Redesigning a minibinder for a DUF6894 domain protein

The target is a DUF6894 domain-containing protein from the Rhizobium/Agrobacterium group: MVKYFLNVDLKDGFIPDTEGLDFLNLERATAEVISGMRDIIVEHIQQGETLALRAISITDDAGHLISIVTLADAVNGFLPGIKVSGLG

The starting design is an 89-residue minibinder: NRNGRNYIIYLYIGGKLKEVININELLEKLDLSEEDLENYQIFTFIQLRAFQRALAEQGYSEEEIEKRIREKAKKIKEQILRYLKEKSQ

Structure prediction before any mutation:
Amino acid sequence: MVKYFLNVDLKDGFIPDTEGLDFLNLERATAEVISGMRDIIVEHIQQGETLALRAISITDDAGHLISIVTLADAVNGFLPGIKVSGLG
Amino acid sequence: NRNGRNYIIYLYIGGKLKEVININELLEKLDLSEEDLENYQIFTFIQLRAFQRALAEQGYSEEEIEKRIREKAKKIKEQILRYLKEKSQ
Repeated sequence: MVKYFLNVDLKDGFIPDTEGLDFLNLERATAEVISGMRDIIVEHIQQGETLALRAISITDDAGHLISIVTLADAVNGFLPGIKVSGLG
Repeated sequence: NRNGRNYIIYLYIGGKLKEVININELLEKLDLSEEDLENYQIFTFIQLRAFQRALAEQGYSEEEIEKRIREKAKKIKEQILRYLKEKSQ
């Protein structure tokens, strides 16, 4: 298990994660971040609301920046196959 | 609008949508804008959803996951309170 900190970068603020979460590895932490961001994106699109979320910065126990997952990263590959079903 | 909006975090646990934290309660303790509440809703959702999925991957039962989610939610409230106090000077 590896402890990573999921810090949230927003349009009007930045919220540090002071406790961290345990993941099997960075790949899993990144996957969970992307999945969560996609859920938030879908919700905001469906509601017609602006989205304040810009990125999530993944840091380690020593405070080193390991990765940044941007909104663009989360949507990449997420929307290319959106289809209207049931028309007909 | 604010009268019909609640900043409550829900997660699917065991196939049921369950309330895990209500951040509207912070309004009584702090003078929060709707923007602040939205920001903390996003933060809280990311934290709890990542935690839930990580625990599921580790093989924890749904019951244990829910228990740990609720414990984490309490800690997140404390973190939010500390952060907001520091931000407000």

The binder lays its second helix across a site built from target strands and a target helix. The middle of the site is nonpolar, lined by target Val8, Leu10, Ile15, Gly36, Ile40, Leu53 and Ile56. Its rim is largely acidic, with target Asp12, Asp17, Glu19, Glu32, Asp39 and Glu49. The binder's third helix and a loop near its N terminus add contacts at the edges.

Every structure and binding outcome here is a computer prediction, and none has been measured. Each variant is made from, and compared with, the best design so far, called the incumbent.

What does A50G + R53K, in the second helix, do to the starting design?

Result: A large predicted gain, and this variant becomes the incumbent. Binder Ala50 only grazes target Leu6, Leu21, Phe23 and Glu32, whereas Gly50 makes a backbone hydrogen bond to that glutamate. Binder Lys53 rests against target Glu32 without the salt bridge Arg53 made, and binder Arg49 now forms one instead. Binder Ile46 trades target Met37 for Leu6. Removing a methyl group may let the helix settle closer, though neither substitution is tested alone.

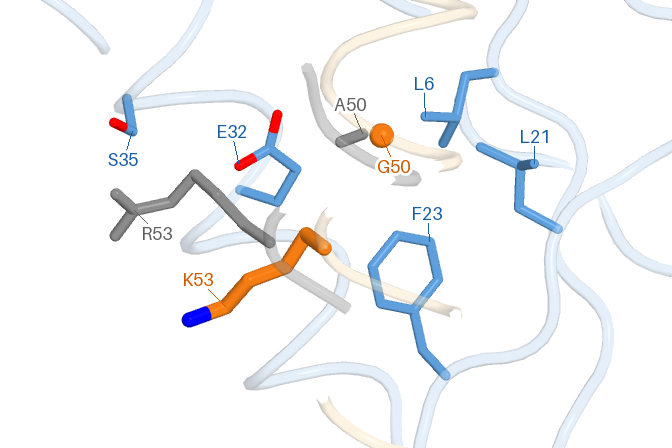
A50G + R53K near target Leu6, Leu21, Phe23 and Glu32, with old side chains gray, new ones orange and target residues blue. In every panel, a dashed line is a polar contact in that particular model; a bond that most other predictions lack is treated as absent in the text.

How does E35D + F51M compare with this incumbent?

Result: Predicted binding is about the same, so the incumbent stays. Binder Asp35, like the glutamate before it, puts a negative charge near target Asp12, and binder Met51 covers target Leu21 as Phe51 did. Each substitution preserves the local chemistry. Elsewhere, binder Gly50 loses its hydrogen bond while binder Gln58 gains one to the backbone of target Asp22.

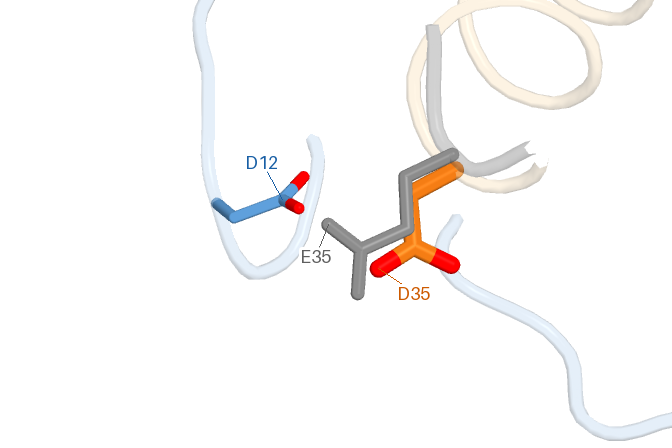
E35D beside target Asp12.

What follows from I46Y + E57L, both in the second helix?

Result: The variant is predicted to bind far worse, and it cannot be placed reliably on the target. Binder Ile46 normally sits among target Leu6, Gly36, Ile40 and Ile56, where a larger ring with a hydroxyl probably fits poorly. Leucine also cannot replace the salt bridge between binder Glu57 and target Arg28.

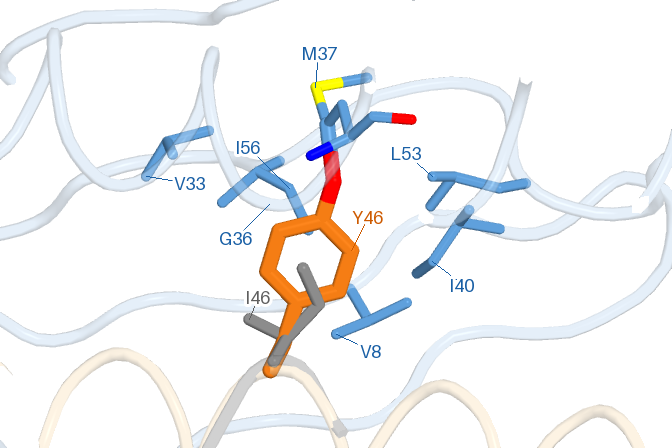
I46Y among target Gly36, Met37, Ile40 and Ile56.

What about F51L + A54L, which puts two leucines on that helix?

Result: Predicted binding is much weaker, with no dependable model of the complex. In the incumbent, binder Phe51 lies on target Leu21, and binder Ala54 brushes target Asp22 and Phe23. Since methionine appears acceptable at position 51, crowding at 54 is a plausible cause, although branched leucine could also be a poor fit at 51.

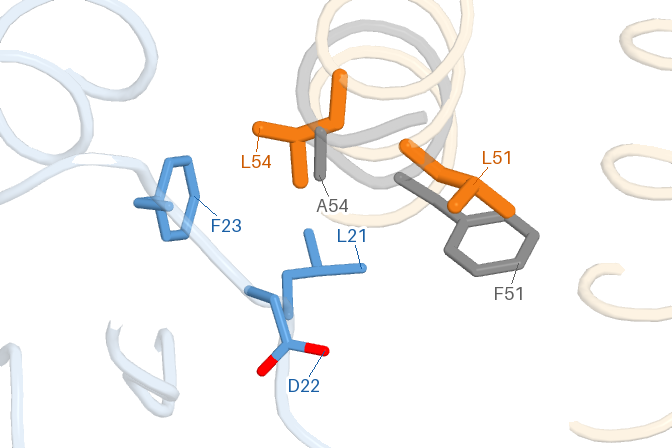
F51L + A54L beside target Leu21, Asp22 and Phe23.

How does the design respond to Y40L + F45I?

Result: There is a large predicted loss, and the binder's placement becomes uncertain. Binder Tyr40 had covered target Ile15, while binder Phe45 lay over target Gly36, Asp39 and Ile40. A glycine leaves a shallow patch on a helix that a flat ring can cover well. Smaller, branched side chains may leave either surface poorly filled.

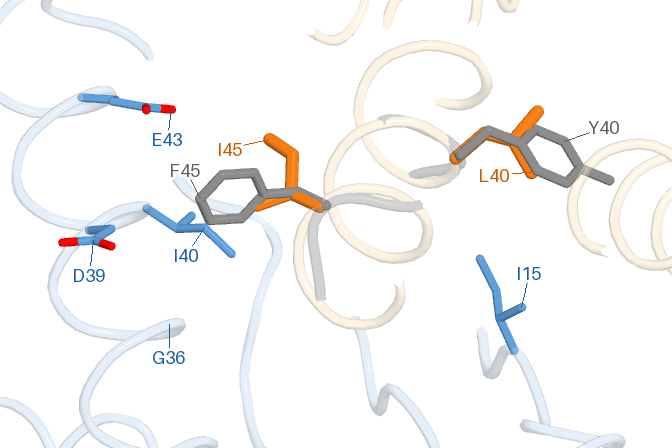
Y40L + F45I with target Ile15, Gly36, Asp39 and Ile40.

What is the effect of R2G + F43I, in the N-terminal loop and second helix?

Result: This pair is predicted to bind much worse and yields no trustworthy arrangement. Binder Arg2 hardly reaches target Glu49, but binder Phe43 spreads across target Val8, Ile15, Pro16 and Asp17. Losing that broad ring is the likelier explanation.

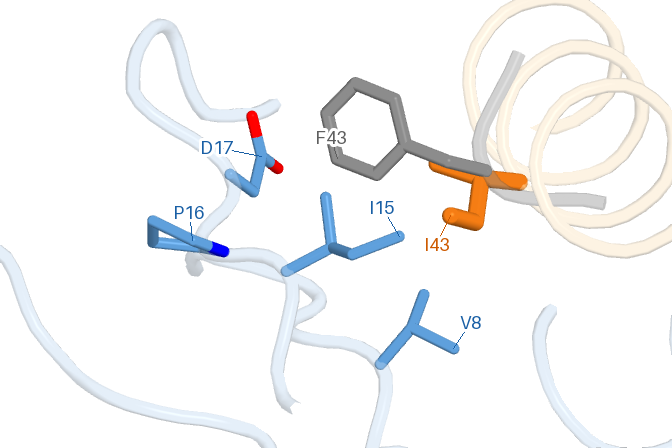
F43I against target Val8, Ile15, Pro16 and Asp17.

And if the pairing is I42M + F43I?

Result: The predicted loss is again large, and the bound position is unresolved. Binder Ile42 ordinarily contacts target Leu10 and Leu53, and flexible methionine may fit differently there. F43I is common to this variant and the previous one, which strengthens the suspicion against it without isolating it.

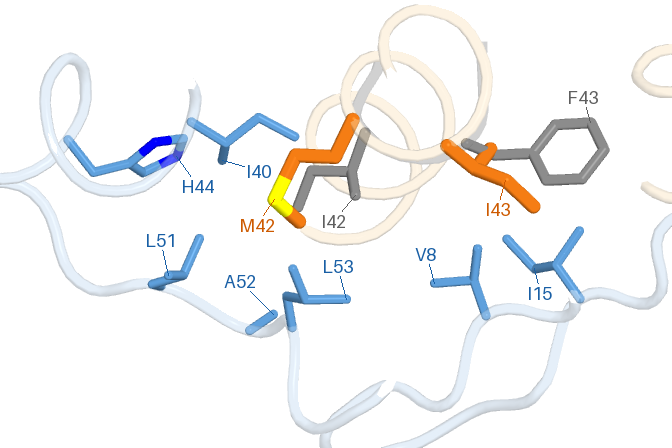
I42M + F43I near target Val8, Ile15, Ile40 and Leu53.

What does R2K + E38L do at the edge of the site?

Result: Predicted binding is far weaker. Binder Glu38 hydrogen bonds to target His44, whereas Leu38 has no polar side-chain atoms and only skims target His44 and Glu49. Binder Lys2 gives up the faint contact Arg2 had with target Glu49. The missing hydrogen bond may contribute, but these modest changes do not fully explain so large an effect.

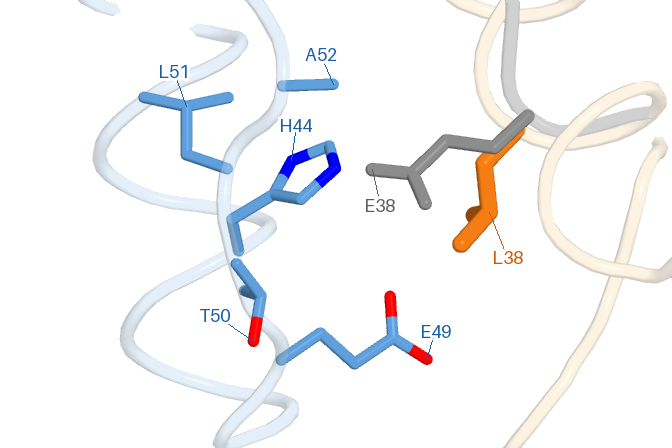
E38L near target His44 and Glu49.

How does Q47R + R49K fare in the middle of the second helix?

Result: It brings a large predicted loss. Binder Gln47 hydrogen bonds to target Asp17 and to the backbone of target Leu6. Arginine in its place forms salt bridges with target Asp17 and Glu19 but drops the backbone bond. Binder Lys49 keeps the salt bridges to target Glu32 and Asp39, with less packing than Arg49. Added charge pairing apparently does not make up for a well-placed amide, arginine's broader surface, or both.

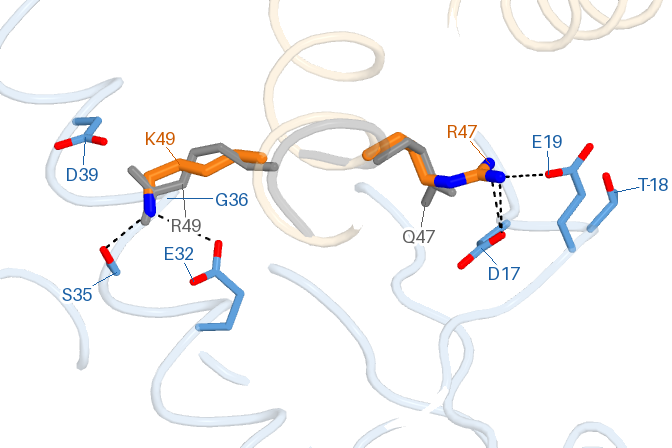
Q47R + R49K with target Asp17, Glu19, Glu32 and Asp39.

What happens with Y12V + N39D, in the first strand and second helix?

Result: The variant is predicted to bind worse. Binder position 12 has no lasting target contact either way, and binder Asp39 still touches target Leu10. However, binder Gln47 loses its hydrogen bond to target Asp17, and binder Arg49 its salt bridge to target Glu32. Extra negative charge may unsettle the helix on this acidic site, or Y12V may act through the binder's fold.

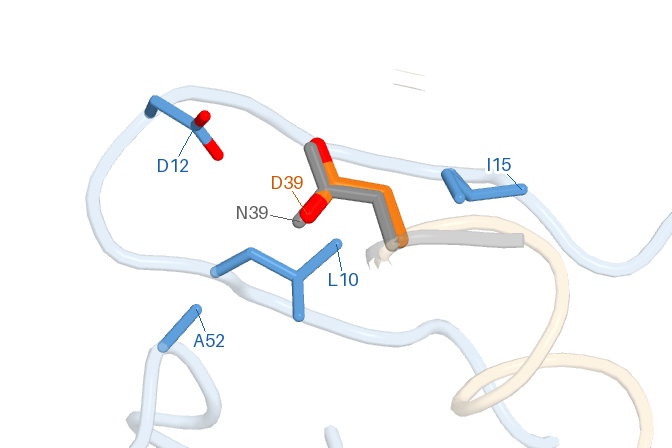
N39D near target Leu10, Asp12 and Ile15.

Where does G50K + K53R leave the design?

Result: Predicted binding is much weaker, and no convincing complex emerges. In the incumbent, binder Gly50 and Lys53 both meet target Glu32. The starting design accommodates Arg53, so the likelier problem is a long lysine at position 50, where the binder's backbone comes close to the target.

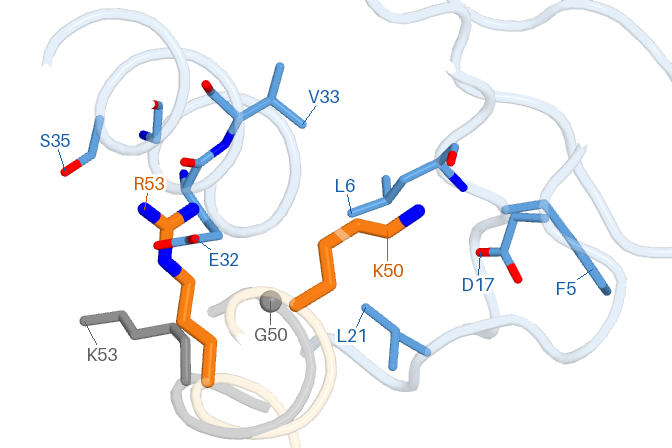
G50K + K53R, overlaid on the earlier design's pose, near target Leu6, Leu21, Glu32 and Ser35.

What comes of V20F + E35P, in the second strand and second helix?

Result: The variant is predicted to bind better and becomes the incumbent. Binder Glu35 held a negative charge close to target Asp12, while neutral Pro35 just brushes it. Proline is also often tolerated near the start of a helix. Binder Gln58 gains a hydrogen bond to the backbone of target Asp22. Relief of repulsion would fit the unchanged outcome with E35D, though binder Phe20, which makes no steady target contact, could help through the fold.

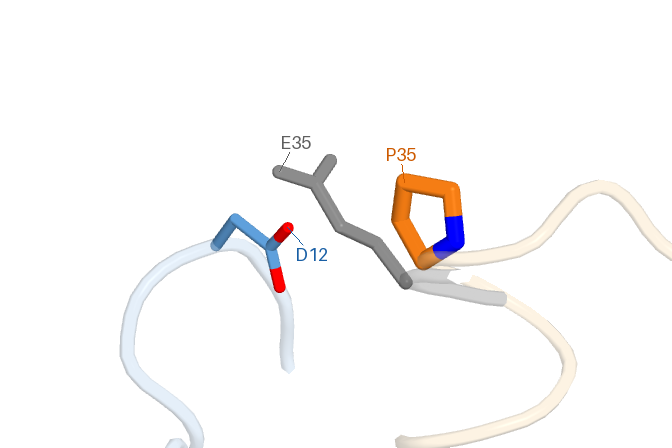
E35P beside target Asp12.

How does F43Y + A54Y compare with this incumbent?

Result: A large predicted loss, with no reliable bound structure. Binder Phe43 rests on target Val8 and Ile15, a nonpolar setting where a hydroxyl may be costly to bury. Binder Ala54 now sits against target Phe23, probably with little room for tyrosine. Either substitution could be responsible.

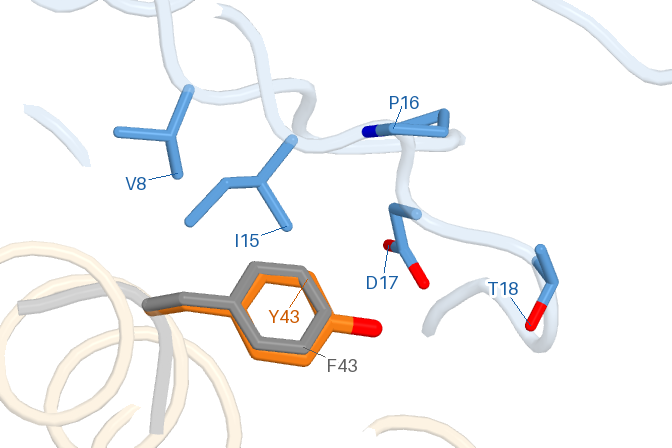
F43Y near target Val8, Ile15, Pro16 and Asp17.

What does E38I + K72L do, across the second and third helices?

Result: It is predicted to bind far worse, and its position on the target is uncertain. Leucine cannot keep the salt bridge from binder Lys72 to target Glu19. Binder Glu38 only lightly contacts target His44, Thr50 and Ala52 in this incumbent, yet both variants that make it nonpolar fare badly, so it may matter more than those contacts suggest.

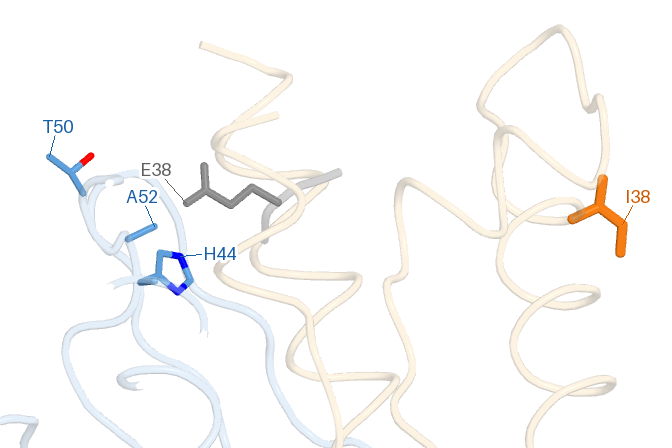
E38I, overlaid on the earlier design's pose, near target His44, Thr50 and Ala52.

What is expected of N39D + G50K?

Result: Predicted binding falls sharply, and the complex cannot be modelled with confidence. Binder Asn39 now hydrogen bonds to target Asp12, so aspartate would bring two acids together. Lysine again takes the place of binder Gly50, whose backbone bonds to target Glu32. Both substitutions have appeared in earlier predicted losses, and both may contribute.

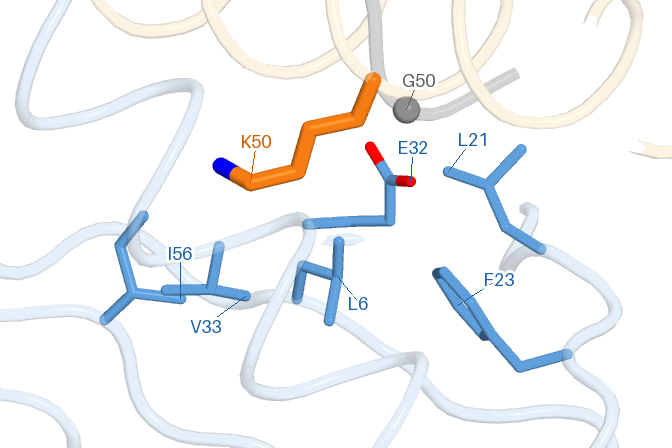
G50K among target Leu6, Leu21, Phe23 and Glu32.

How does the design take Y7N + I42V?

Result: Predicted binding is essentially unchanged, and neither substitution is kept. Binder Val42 contacts target Leu10 and Leu53 just as Ile42 does, suggesting that a slightly smaller branched side chain is enough. In the binder's loop, Tyr7 only grazes target Ile40 and His44, so asparagine gives up little.

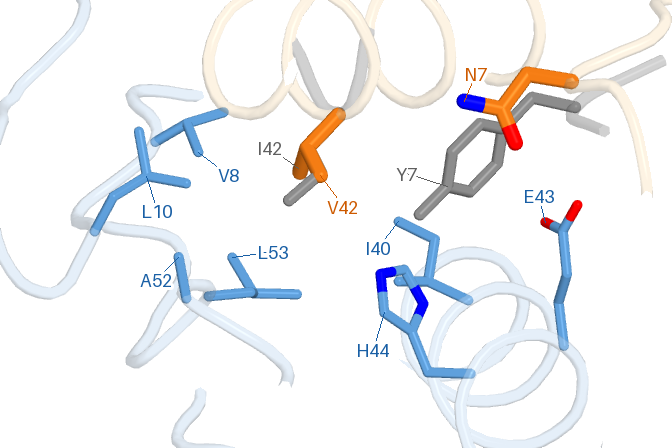
Y7N + I42V with target Leu10, Ile40, His44 and Leu53.

What is the outcome of P35E + N39D?

Result: Predicted binding is weaker. Binder Glu35 and Asp39 both place negative charge near target Asp12. Binder position 39 keeps its contact with target Leu10 but loses its hydrogen bond to target Asp12. Repulsion is a reasonable reading, consistent with the other variants at these positions.

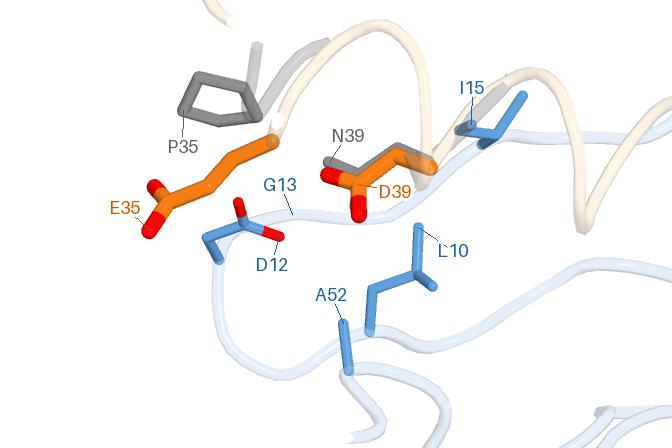
P35E + N39D near target Leu10 and Asp12.

What follows from Q47N + K53V?

Result: The predicted loss is large, and the binder shifts on the target. Binder Asn47 is one methylene shorter than glutamine and no longer hydrogen bonds to target Leu6 or Asp17. Binder Val53 still contacts target Glu32, while binder Arg49 comes off target Gly36. Insufficient reach at 47 is the most direct explanation, though both new residues also favor helices less.

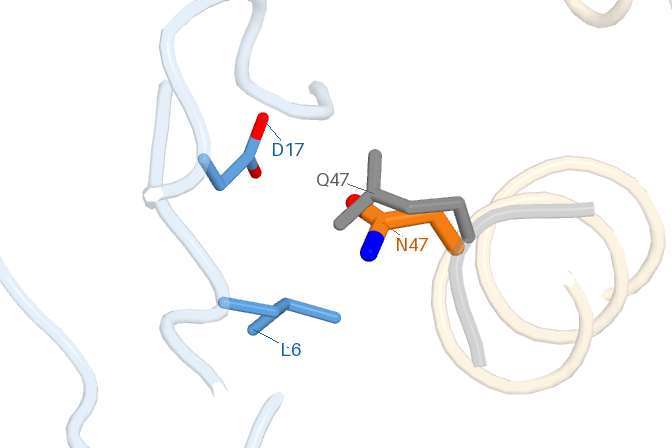
Q47N beside target Leu6 and Asp17.

How does G4L + G50K fare?

Result: This variant is predicted to bind much worse and has no well-defined placement. Binder Gly4, in the loop, only skirts target Glu43 and Gln47. Leucine there may do harm, but G50K has now accompanied the same outcome with different partners, which points to crowding at position 50.

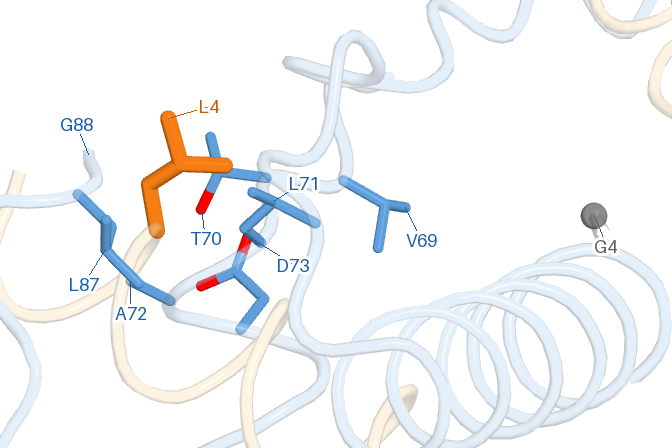
G4L, overlaid on the earlier design's pose, with target Val69 to Asp73, Leu87 and Gly88.

The best design overall carries V20F + E35P + A50G + R53K, has a confidently modelled interface, and is predicted to bind far better than the start: NRNGRNYIIYLYIGGKLKEFININELLEKLDLSEPDLENYQIFTFIQLRGFQKALAEQGYSEEEIEKRIREKAKKIKEQILRYLKEKSQ

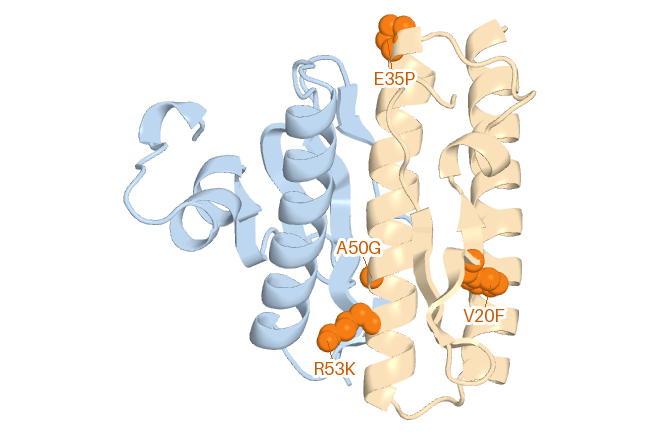
The whole final complex, with the target pale blue, the binder pale orange and side chains that differ from the start as orange spheres.

For this target, the predictions favor a close-fitting helix with a nonpolar face. Binder Phe43 covers target Val8 and Ile15, binder Phe45 lies over target Gly36 and Ile40, and binder Ile46 fits between target Leu6, Ile40 and Ile56. Binder Tyr40 extends the face onto target Ile15. Position 42 appears to accept isoleucine or valine, and position 51 phenylalanine or methionine. Where the helix runs close to the target, small residues are favored: glycine at 50 and alanine at 54.

Around that face, the predictions favor polar side chains with the proper reach. Binder Gln47 bonds to target Asp17 and the Leu6 backbone, binder Arg49 pairs with target Glu32 and Asp39, and binder Lys53 rests on target Glu32. The best design also keeps its Glu38, along with salt bridges from its Glu57 to target Arg28 and its Lys72 to target Glu19. Near target Asp12, neutral residues such as binder Pro35 and Asn39 are preferred.

The predictions argue against acids at binder positions 35 and 39, bulk at 50 or 54, tyrosine at 46, and replacing Phe43 or Gln47. Because every variant changes two residues, each of these preferences remains an inference.